Engineer: The target is an OTU domain-containing protein from Emiliania huxleyi.

Target sequence: MANFARSLRLSGLKLFEVERDGNCFFRAIATGLGEHQGCHASYRERVVSHMEAHPDDYTPFLTFGEGDEEDDADFEQYLSRMRRDGEWAGQPELLAAVQALRVHLVVYQEERPSYRIECADKAAGCVRVSYHDGEHYNAVL

Starting minibinder: MKKRFFRQLKKLIKQVRKSGDERVEEILKEYEGYGIYKEGDNWVVDDEATEDEIPIIEPAFVKLAQLYLKLRK

Folding the sequences together gives this model.
Amino acid sequence: MANFARSLRLSGLKLFEVERDGNCFFRAIATGLGEHQGCHASYRERVVSHMEAHPDDYTPFLTFGEGDEEDDADFEQYLSRMRRDGEWAGQPELLAAVQALRVHLVVYQEERPSYRIECADKAAGCVRVSYHDGEHYNAVL
Amino acid sequence: MKKRFFRQLKKLIKQVRKSGDERVEEILKEYEGYGIYKEGDNWVVDDEATEDEIPIIEPAFVKLAQLYLKLRK
Repeated sequence: MANFARSLRLSGLKLFEVERDGNCFFRAIATGLGEHQGCHASYRERVVSHMEAHPDDYTPFLTFGEGDEEDDADFEQYLSRMRRDGEWAGQPELLAAVQALRVHLVVYQEERPSYRIECADKAAGCVRVSYHDGEHYNAVL
Repeated sequence: MKKRFFRQLKKLIKQVRKSGDERVEEILKEYEGYGIYKEGDNWVVDDEATEDEIPIIEPAFVKLAQLYLKLRK
């Protein structure tokens, strides 16, 4: 972590640590958009509402009721689960955040290349997050 | 949880490969050996894929998903 934070600073960026909980992606997004990380719930709702409004954009790569009794029965149940406080965001939610919030998203990683999820609007602003150990997001300002 | 990611990835690969677009194959080849491999003409998600591979291959998911959405229109 210290070397990662230093590497960001040398690039003119700043690591901002958010609460380590299941809301951390949405806390990082809120922070990256200039709001307090406590605003995470409104960003979760915006993302999930976007997915709800565009089922054909997400259901082709979501799984329901197959091979695991803990799988959601359908898309409605997936969205209901994803609306719960503390539910971890996955790659579908990262994509939905880009689309719903109309921002480019850059994901920095320790000892792995960063990657981008680009908004269709090339003039969109950019939100930066860091991803740690496959389980935690922080903001990059 | 981790098994959900690989099931979603498997479904996405199947969906996006229907297009026949060479960019799909280029993306998959970039991540070959990190939980996926090619067996004949089929891309397979490795049953023995580990949690360590998830952060490595996660970028492939969004690359393929965005490509799928572009090709579908």

Analyst: All structures and outcomes here are computed predictions, not measurements.

Engineer: Is the binder with p.Gln15Tyr and p.Pro59Ala something I'd regret ordering?

Analyst: Probably; predicted binding gets far worse. In the binder's first helix, Tyr15 rests against target Pro60, as glutamine does. In its third helix, Ala59 keeps proline's contact with target Tyr115. Nearby contacts shift, but none clearly explains so large a loss. The starting design stays.

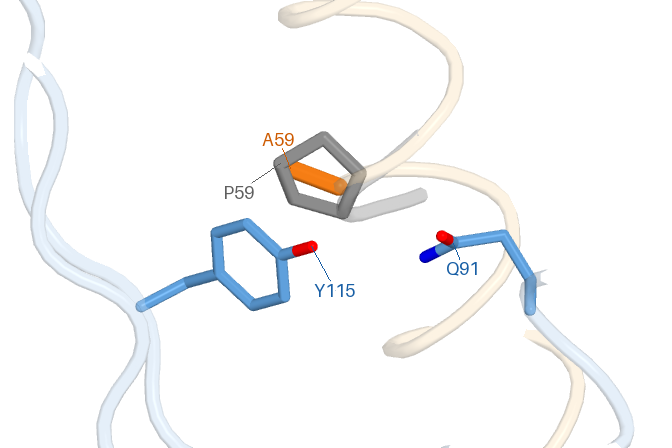
Binder p.Pro59Ala near target Gln91 and Tyr115, with the old side chain gray, the new one orange and target residues blue. The close-ups each come from a single predicted structure, whose polar contacts are dashed; only those that persist from model to model count as bonds in the text.

Engineer: How would you characterise the impact of p.Phe61Ile with p.Ala65Val on the bound state?

Analyst: The modelled complex is greatly destabilised. Binder Phe61, in the third helix, lies against the target's own Phe61, Gln91 and Pro92; isoleucine reaches only Gln91. Binder Val65 adds target Leu95 to alanine's contact with target Phe61. Lost aromatic packing or crowding at position 65 could be responsible.

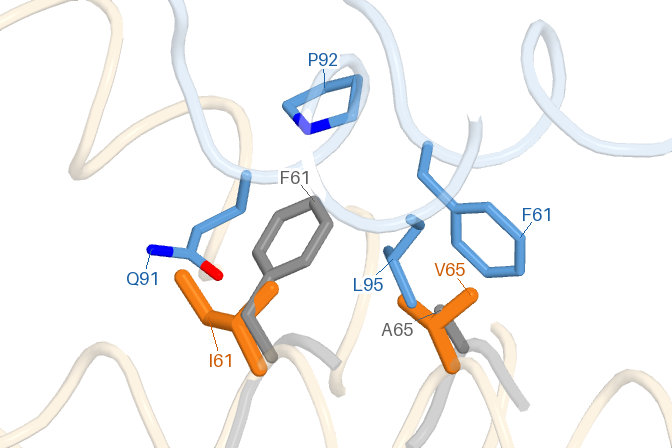
Binder p.Phe61Ile and p.Ala65Val beside target Phe61, Gln91, Pro92 and Leu95.

Engineer: Would p.Phe61Tyr with p.Arg72His hurt the binder's grip?

Analyst: Yes, it is predicted to weaken sharply. Binder Tyr61 hydrogen-bonds to the backbone of target Phe61 instead of packing against that residue. Near the binder's end, His72 loses arginine's salt bridge to target Asp57 and backbone bond to Asp56. Either loss may matter.

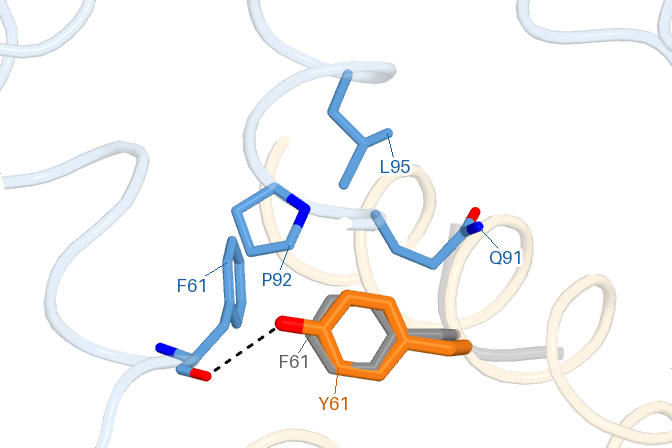
Binder p.Phe61Tyr among target Phe61, Gln91, Pro92 and Leu95.

Engineer: Do p.Pro55Glu and p.Ala65Met reduce binding?

Analyst: Yes, they reduce predicted binding. Where the third helix's proline only grazes the target, Glu55 forms a salt bridge with target Arg112 and bonds to the Gly134 backbone. Binder Met65 extends to target Gln91, Pro92 and Leu95, but binder Phe61 loses target Phe61 and Pro92. Methionine may compete with that ring for space.

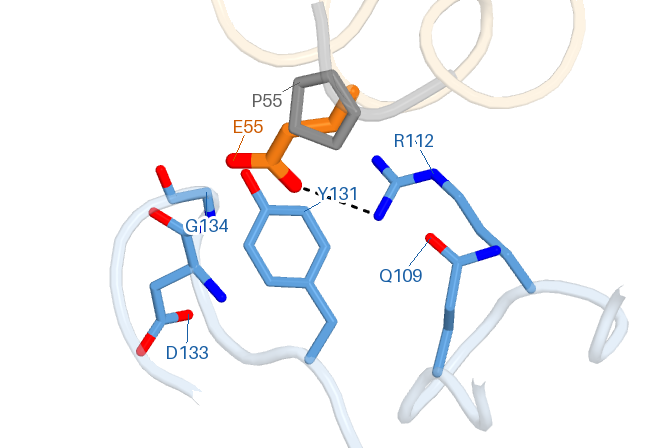
Binder p.Pro55Glu near target Arg112, Asp133 and Gly134.

Engineer: Do p.Gln8Trp and p.Lys11Tyr give better affinity than the best design so far?

Analyst: No, expected affinity is poorer. In the binder's first helix, Trp8 reaches beyond target Leu62 to Thr63, Tyr78 and Pro92. However, binder Tyr11 lacks lysine's hydrogen bonds to the backbone of target Thr59 and Leu62. Extra aromatic surface may not compensate for those bonds.

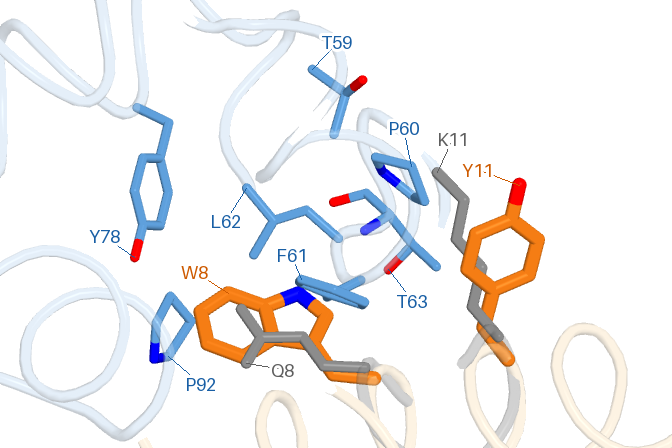
Binder p.Gln8Trp and p.Lys11Tyr with target Thr59, Leu62, Thr63, Tyr78 and Pro92.

Engineer: Judge the candidate with p.Pro59Glu and p.Lys63Tyr: does binding drop?

Analyst: No, predicted binding climbs. Binder Glu59 still touches target Tyr115, and adds a salt bridge to Arg112 and a hydrogen bond to Gln109. One turn along, binder Tyr63 also meets target Tyr115, whereas lysine has no lasting partner. Charge pairing and aromatic packing could both help. Both substitutions carry forward.

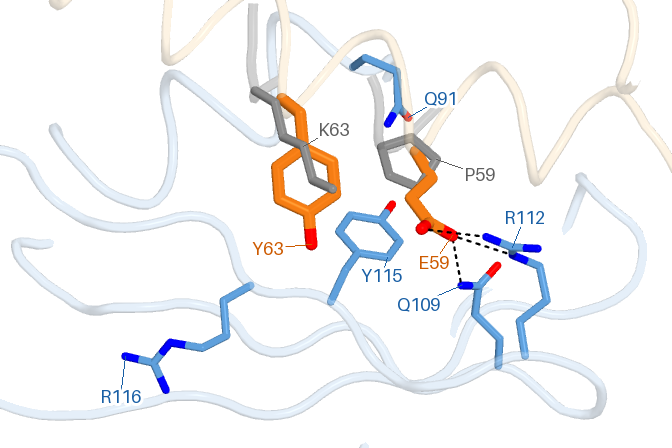
Binder p.Pro59Glu and p.Lys63Tyr beside target Gln109, Arg112 and Tyr115.

Engineer: Would I regret adding p.Ala65Ile and p.Arg72Trp?

Analyst: Probably; computed binding is much worse. Binder Ile65 gains target Gln91, while binder Phe61 loses target Pro92 and Leu95, again suggesting crowding. Binder Trp72 gives up the salt bridge to target Asp57 and finds no stable replacement.

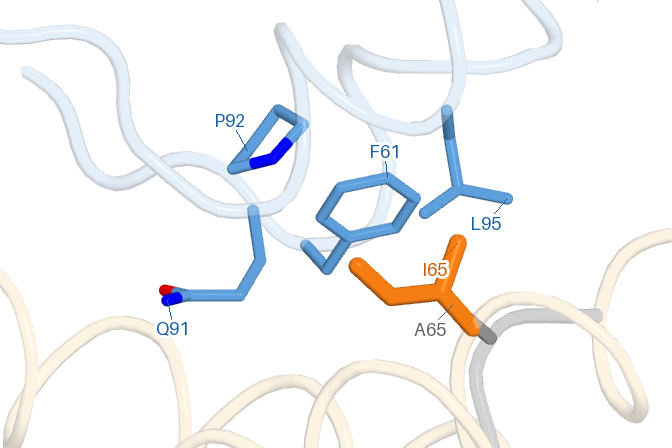
Binder p.Ala65Ile among target Phe61, Gln91, Pro92 and Leu95.

Engineer: What do p.Glu59Lys and p.Arg72Lys do to the bound state?

Analyst: They destabilise it in the prediction. Binder Lys72 preserves the salt bridge to target Asp57. Binder Lys59 keeps target Tyr115 but loses the links to Gln109 and Arg112. That charge reversal is the likelier cause, since lysine cannot pair with a positive arginine.

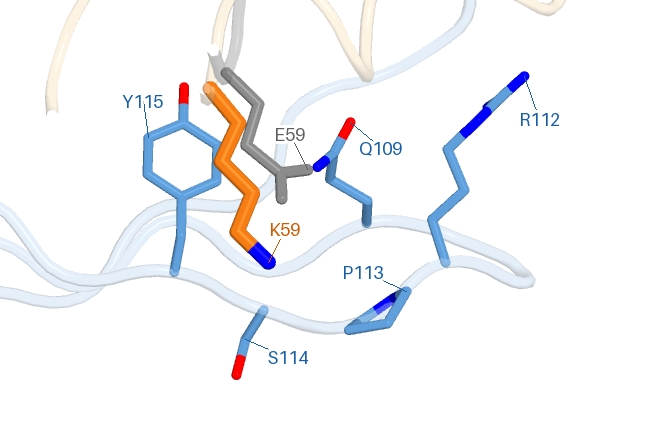
Binder p.Glu59Lys near target Gln109, Arg112 and Tyr115.

Engineer: Would p.Arg7Asp with p.Glu58Asn loosen the binder's hold?

Analyst: Yes, the modelled hold is far weaker. Arg7, in the binder's first helix, pairs with target Asp68 and Asp71; aspartate instead puts a negative charge near Asp68. In the third helix, the shorter Asn58 keeps target Gln91 but loses glutamate's packing and hydrogen bond with target Tyr131. Repulsion and reduced reach may both contribute.

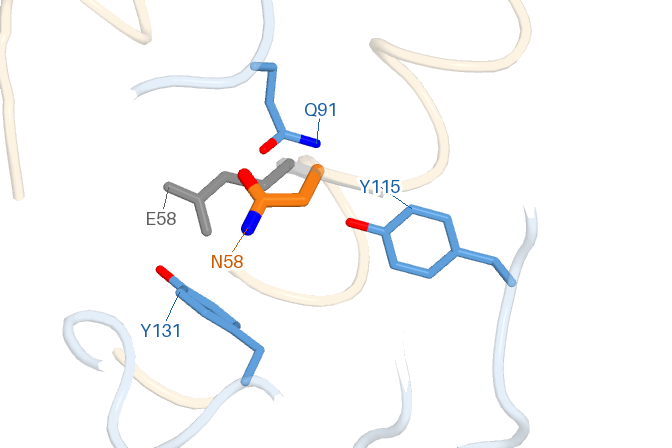
Binder p.Glu58Asn beside target Gln91, Tyr115 and Tyr131.

Engineer: Does combining p.Lys10Arg, p.Gln15Asn and p.Leu69Trp reduce binding?

Analyst: No, it increases predicted binding. Late in the binder's third helix, Leu69 touches only target Asp57. Tryptophan also bonds to that residue's backbone and spreads across target Tyr58, Phe61, Leu95 and Gln99. Binder Asn15 bonds to the backbone of target Pro60, which glutamine merely brushes. Neither residue at binder position 10 holds a contact. Filling a largely hydrophobic patch plausibly helps most, though tryptophan is not tested alone. All three carry forward.

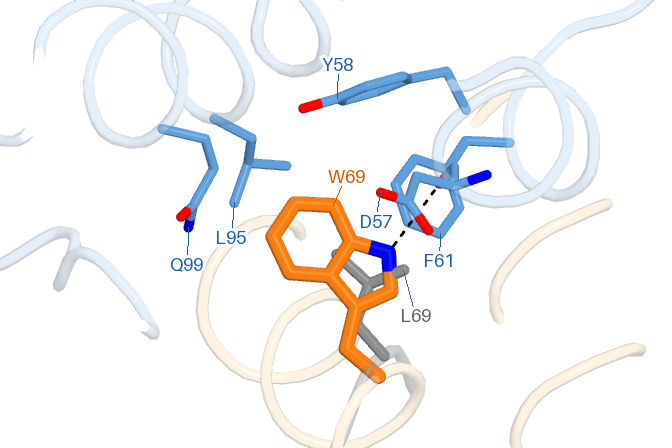
Binder p.Leu69Trp with target Asp57, Tyr58, Phe61, Leu95 and Gln99.

Engineer: Do p.Arg4Gln and p.Arg7Phe improve affinity over the best design so far?

Analyst: No, expected affinity is about equal, so neither is kept. Early in the binder's first helix, Gln4 trades arginine's salt bridge to target Asp72 and backbone bond to Glu70 for hydrogen bonds to Asp72 and Arg81, removing a like charge beside the latter. Binder Phe7 loses the aspartate pairings but lies along target Thr63, Glu66 and Gly67. Gains and losses may cancel.

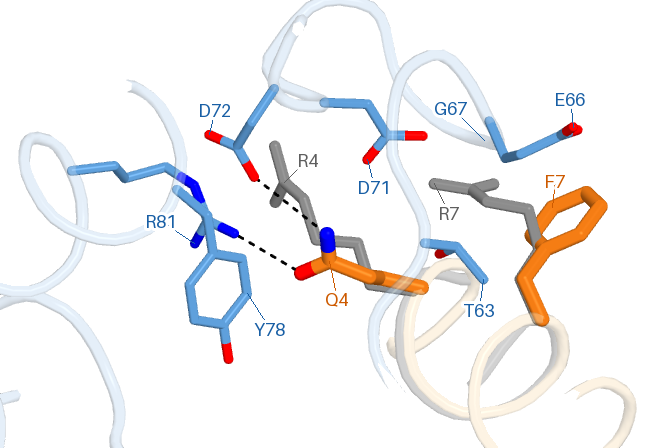
Binder p.Arg4Gln and p.Arg7Phe near target Thr63, Glu66, Gly67, Asp72 and Arg81.

Engineer: Judge p.Glu58Gln with p.Val62Met: does binding fall?

Analyst: No, it holds steady in the prediction. Binder Gln58 still hydrogen-bonds to target Gln91 and Tyr131, suggesting that charge is dispensable here. Binder Met62, midway along the third helix, adds target Gln91, Leu94 and Leu95 to valine's Tyr115 and Ile117 contacts. Possibly offsetting this, binder Phe61 loses target Pro92, and binder Lys2 loses its bonds to target Tyr131 and Gly134. Neither substitution is adopted.

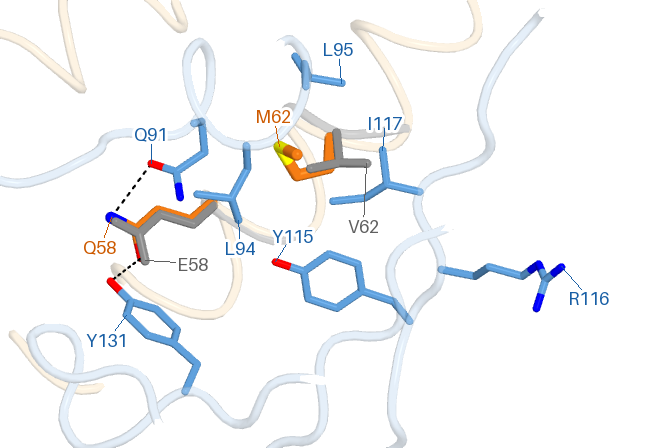
Binder p.Glu58Gln and p.Val62Met among target Gln91, Leu94, Leu95, Tyr115, Ile117 and Tyr131.

Engineer: Is a candidate with p.Arg4Trp, p.Glu59Tyr and p.Ala65Val an order I'd regret?

Analyst: Probably; predicted binding falls steeply. Binder Trp4 bonds to target Asp71 but loses the Asp72 salt bridge. Binder Tyr59 keeps target Gln109 and Tyr115 and gains Pro113, yet forfeits the Arg112 pairing. Binder Val65 adds bulk without new partners. Lost charge pairs and crowding are both plausible causes.

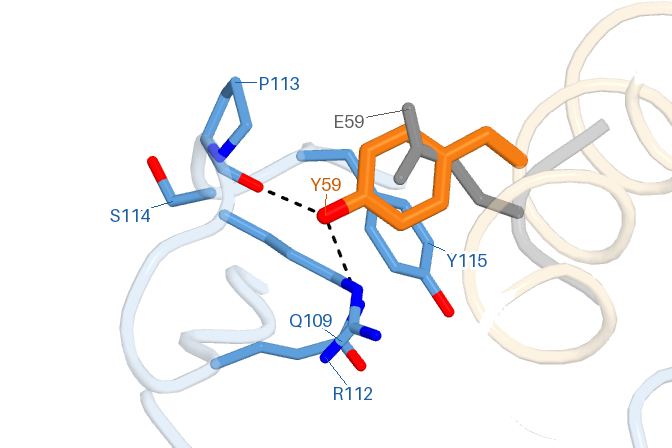
Binder p.Glu59Tyr beside target Gln109, Arg112, Pro113 and Tyr115.

Engineer: How do p.Arg4Tyr, p.Glu58Met and p.Gln66Tyr affect the bound state?

Analyst: The computed complex is destabilised. Binder Tyr4 retains only packing against target Arg81. Binder Met58 touches target Tyr131 without glutamate's hydrogen bond. Further along that helix, Tyr66 loses glutamine's contact with target Ile117 and backbone bond to Glu118. Each substitution removes polar bonds, which may explain the decline.

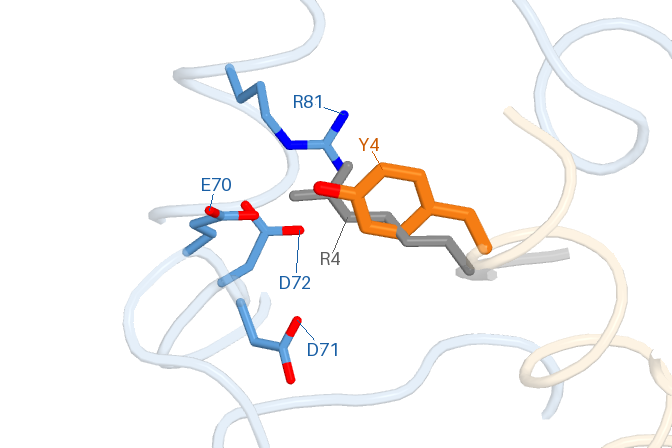
Binder p.Arg4Tyr near target Glu70, Asp71, Asp72 and Arg81.

Engineer: Would p.Arg7His with p.Leu12Tyr hurt the grip?

Analyst: Yes, it is expected to weaken greatly. Binder His7 touches target Thr63 and Glu66 but loses the Asp68 and Asp71 salt bridges. Binder Tyr12, like leucine, meets target Phe61 from the first helix. The earlier Phe7 candidate tolerates losing those bridges, so tyrosine may fit poorly, but the contacts leave this unresolved.

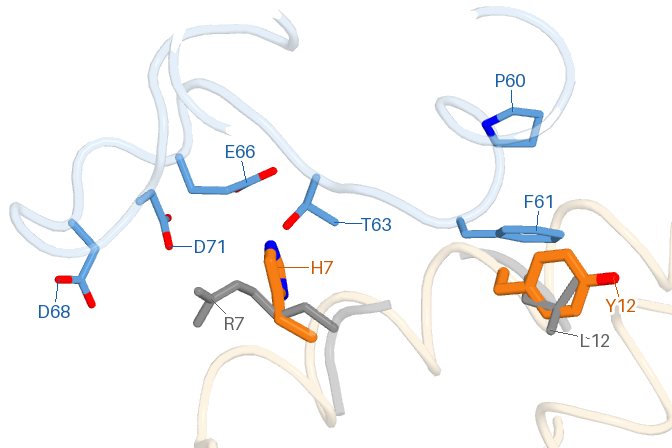
Binder p.Arg7His and p.Leu12Tyr with target Phe61, Thr63, Glu66, Asp68 and Asp71.

Engineer: Do p.Arg7Lys, p.Val62Ala and p.Tyr63Glu reduce binding?

Analyst: No, predicted binding holds. Binder Lys7 preserves the salt bridges to target Asp68 and Asp71, and binder Ala62 still reaches target Tyr115 and Ile117. Binder Glu63 loses tyrosine's contact with target Tyr115, hinting that binder Glu59 matters more to the earlier gain. The best design so far is unchanged.

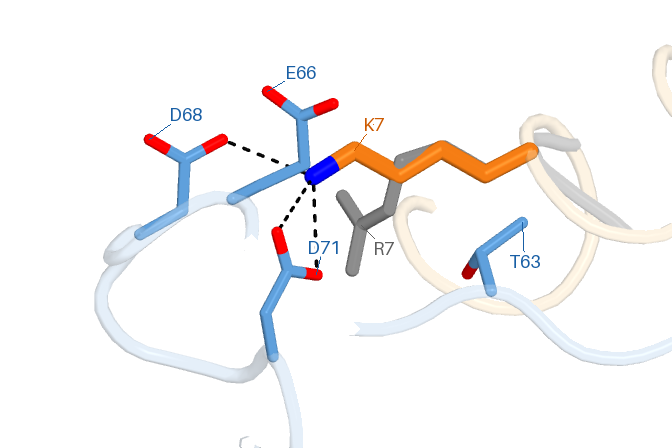
Binder p.Arg7Lys beside target Thr63, Glu66, Asp68 and Asp71.

Engineer: Which design is best overall?

Analyst: The one carrying p.Lys10Arg, p.Gln15Asn, p.Pro59Glu, p.Lys63Tyr and p.Leu69Trp. Its predicted binding is far better than the starting design's, and its interface is modelled with confidence.

Final sequence: MKKRFFRQLRKLIKNVRKSGDERVEEILKEYEGYGIYKEGDNWVVDDEATEDEIPIIEEAFVYLAQLYWKLRK

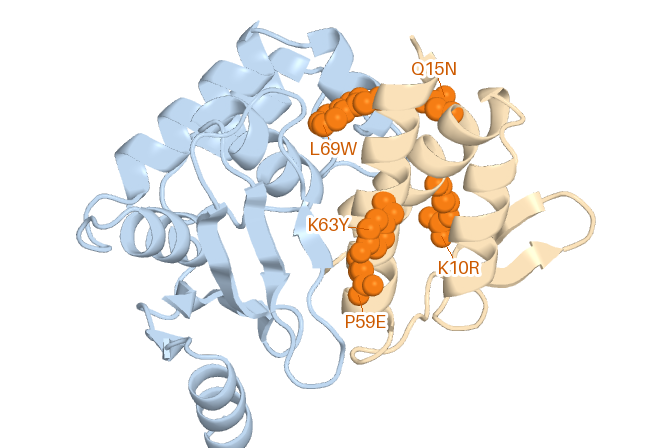
The final complex, with the target pale blue, the binder pale orange and side chains that differ from the start as orange spheres.

Engineer: What does this target want from a binder?

Analyst: Substitutions come in groups here, so individual preferences are inferences. The predictions favor hydrophobic cover over target Phe61, Pro92 and Leu95, supplied by binder Leu12, Phe61 and Trp69, with a small Ala65 leaving room.

Around that core, they favor binder Glu59 facing target Arg112, glutamate or glutamine at 58 reaching target Tyr131, and a positive residue at 72 facing target Asp57. Binder Lys11, Asn15 and Gln66 supply hydrogen bonds to the target's backbone. Binder positions 62 and 63 appear more tolerant, while position 7 accepts arginine, lysine or, alongside Gln4, phenylalanine.

On the binder, the predictions argue against enlarging Ala65, replacing Phe61, putting an acid at 7 or a positive charge at 59, and trading those backbone bonds for aromatic bulk.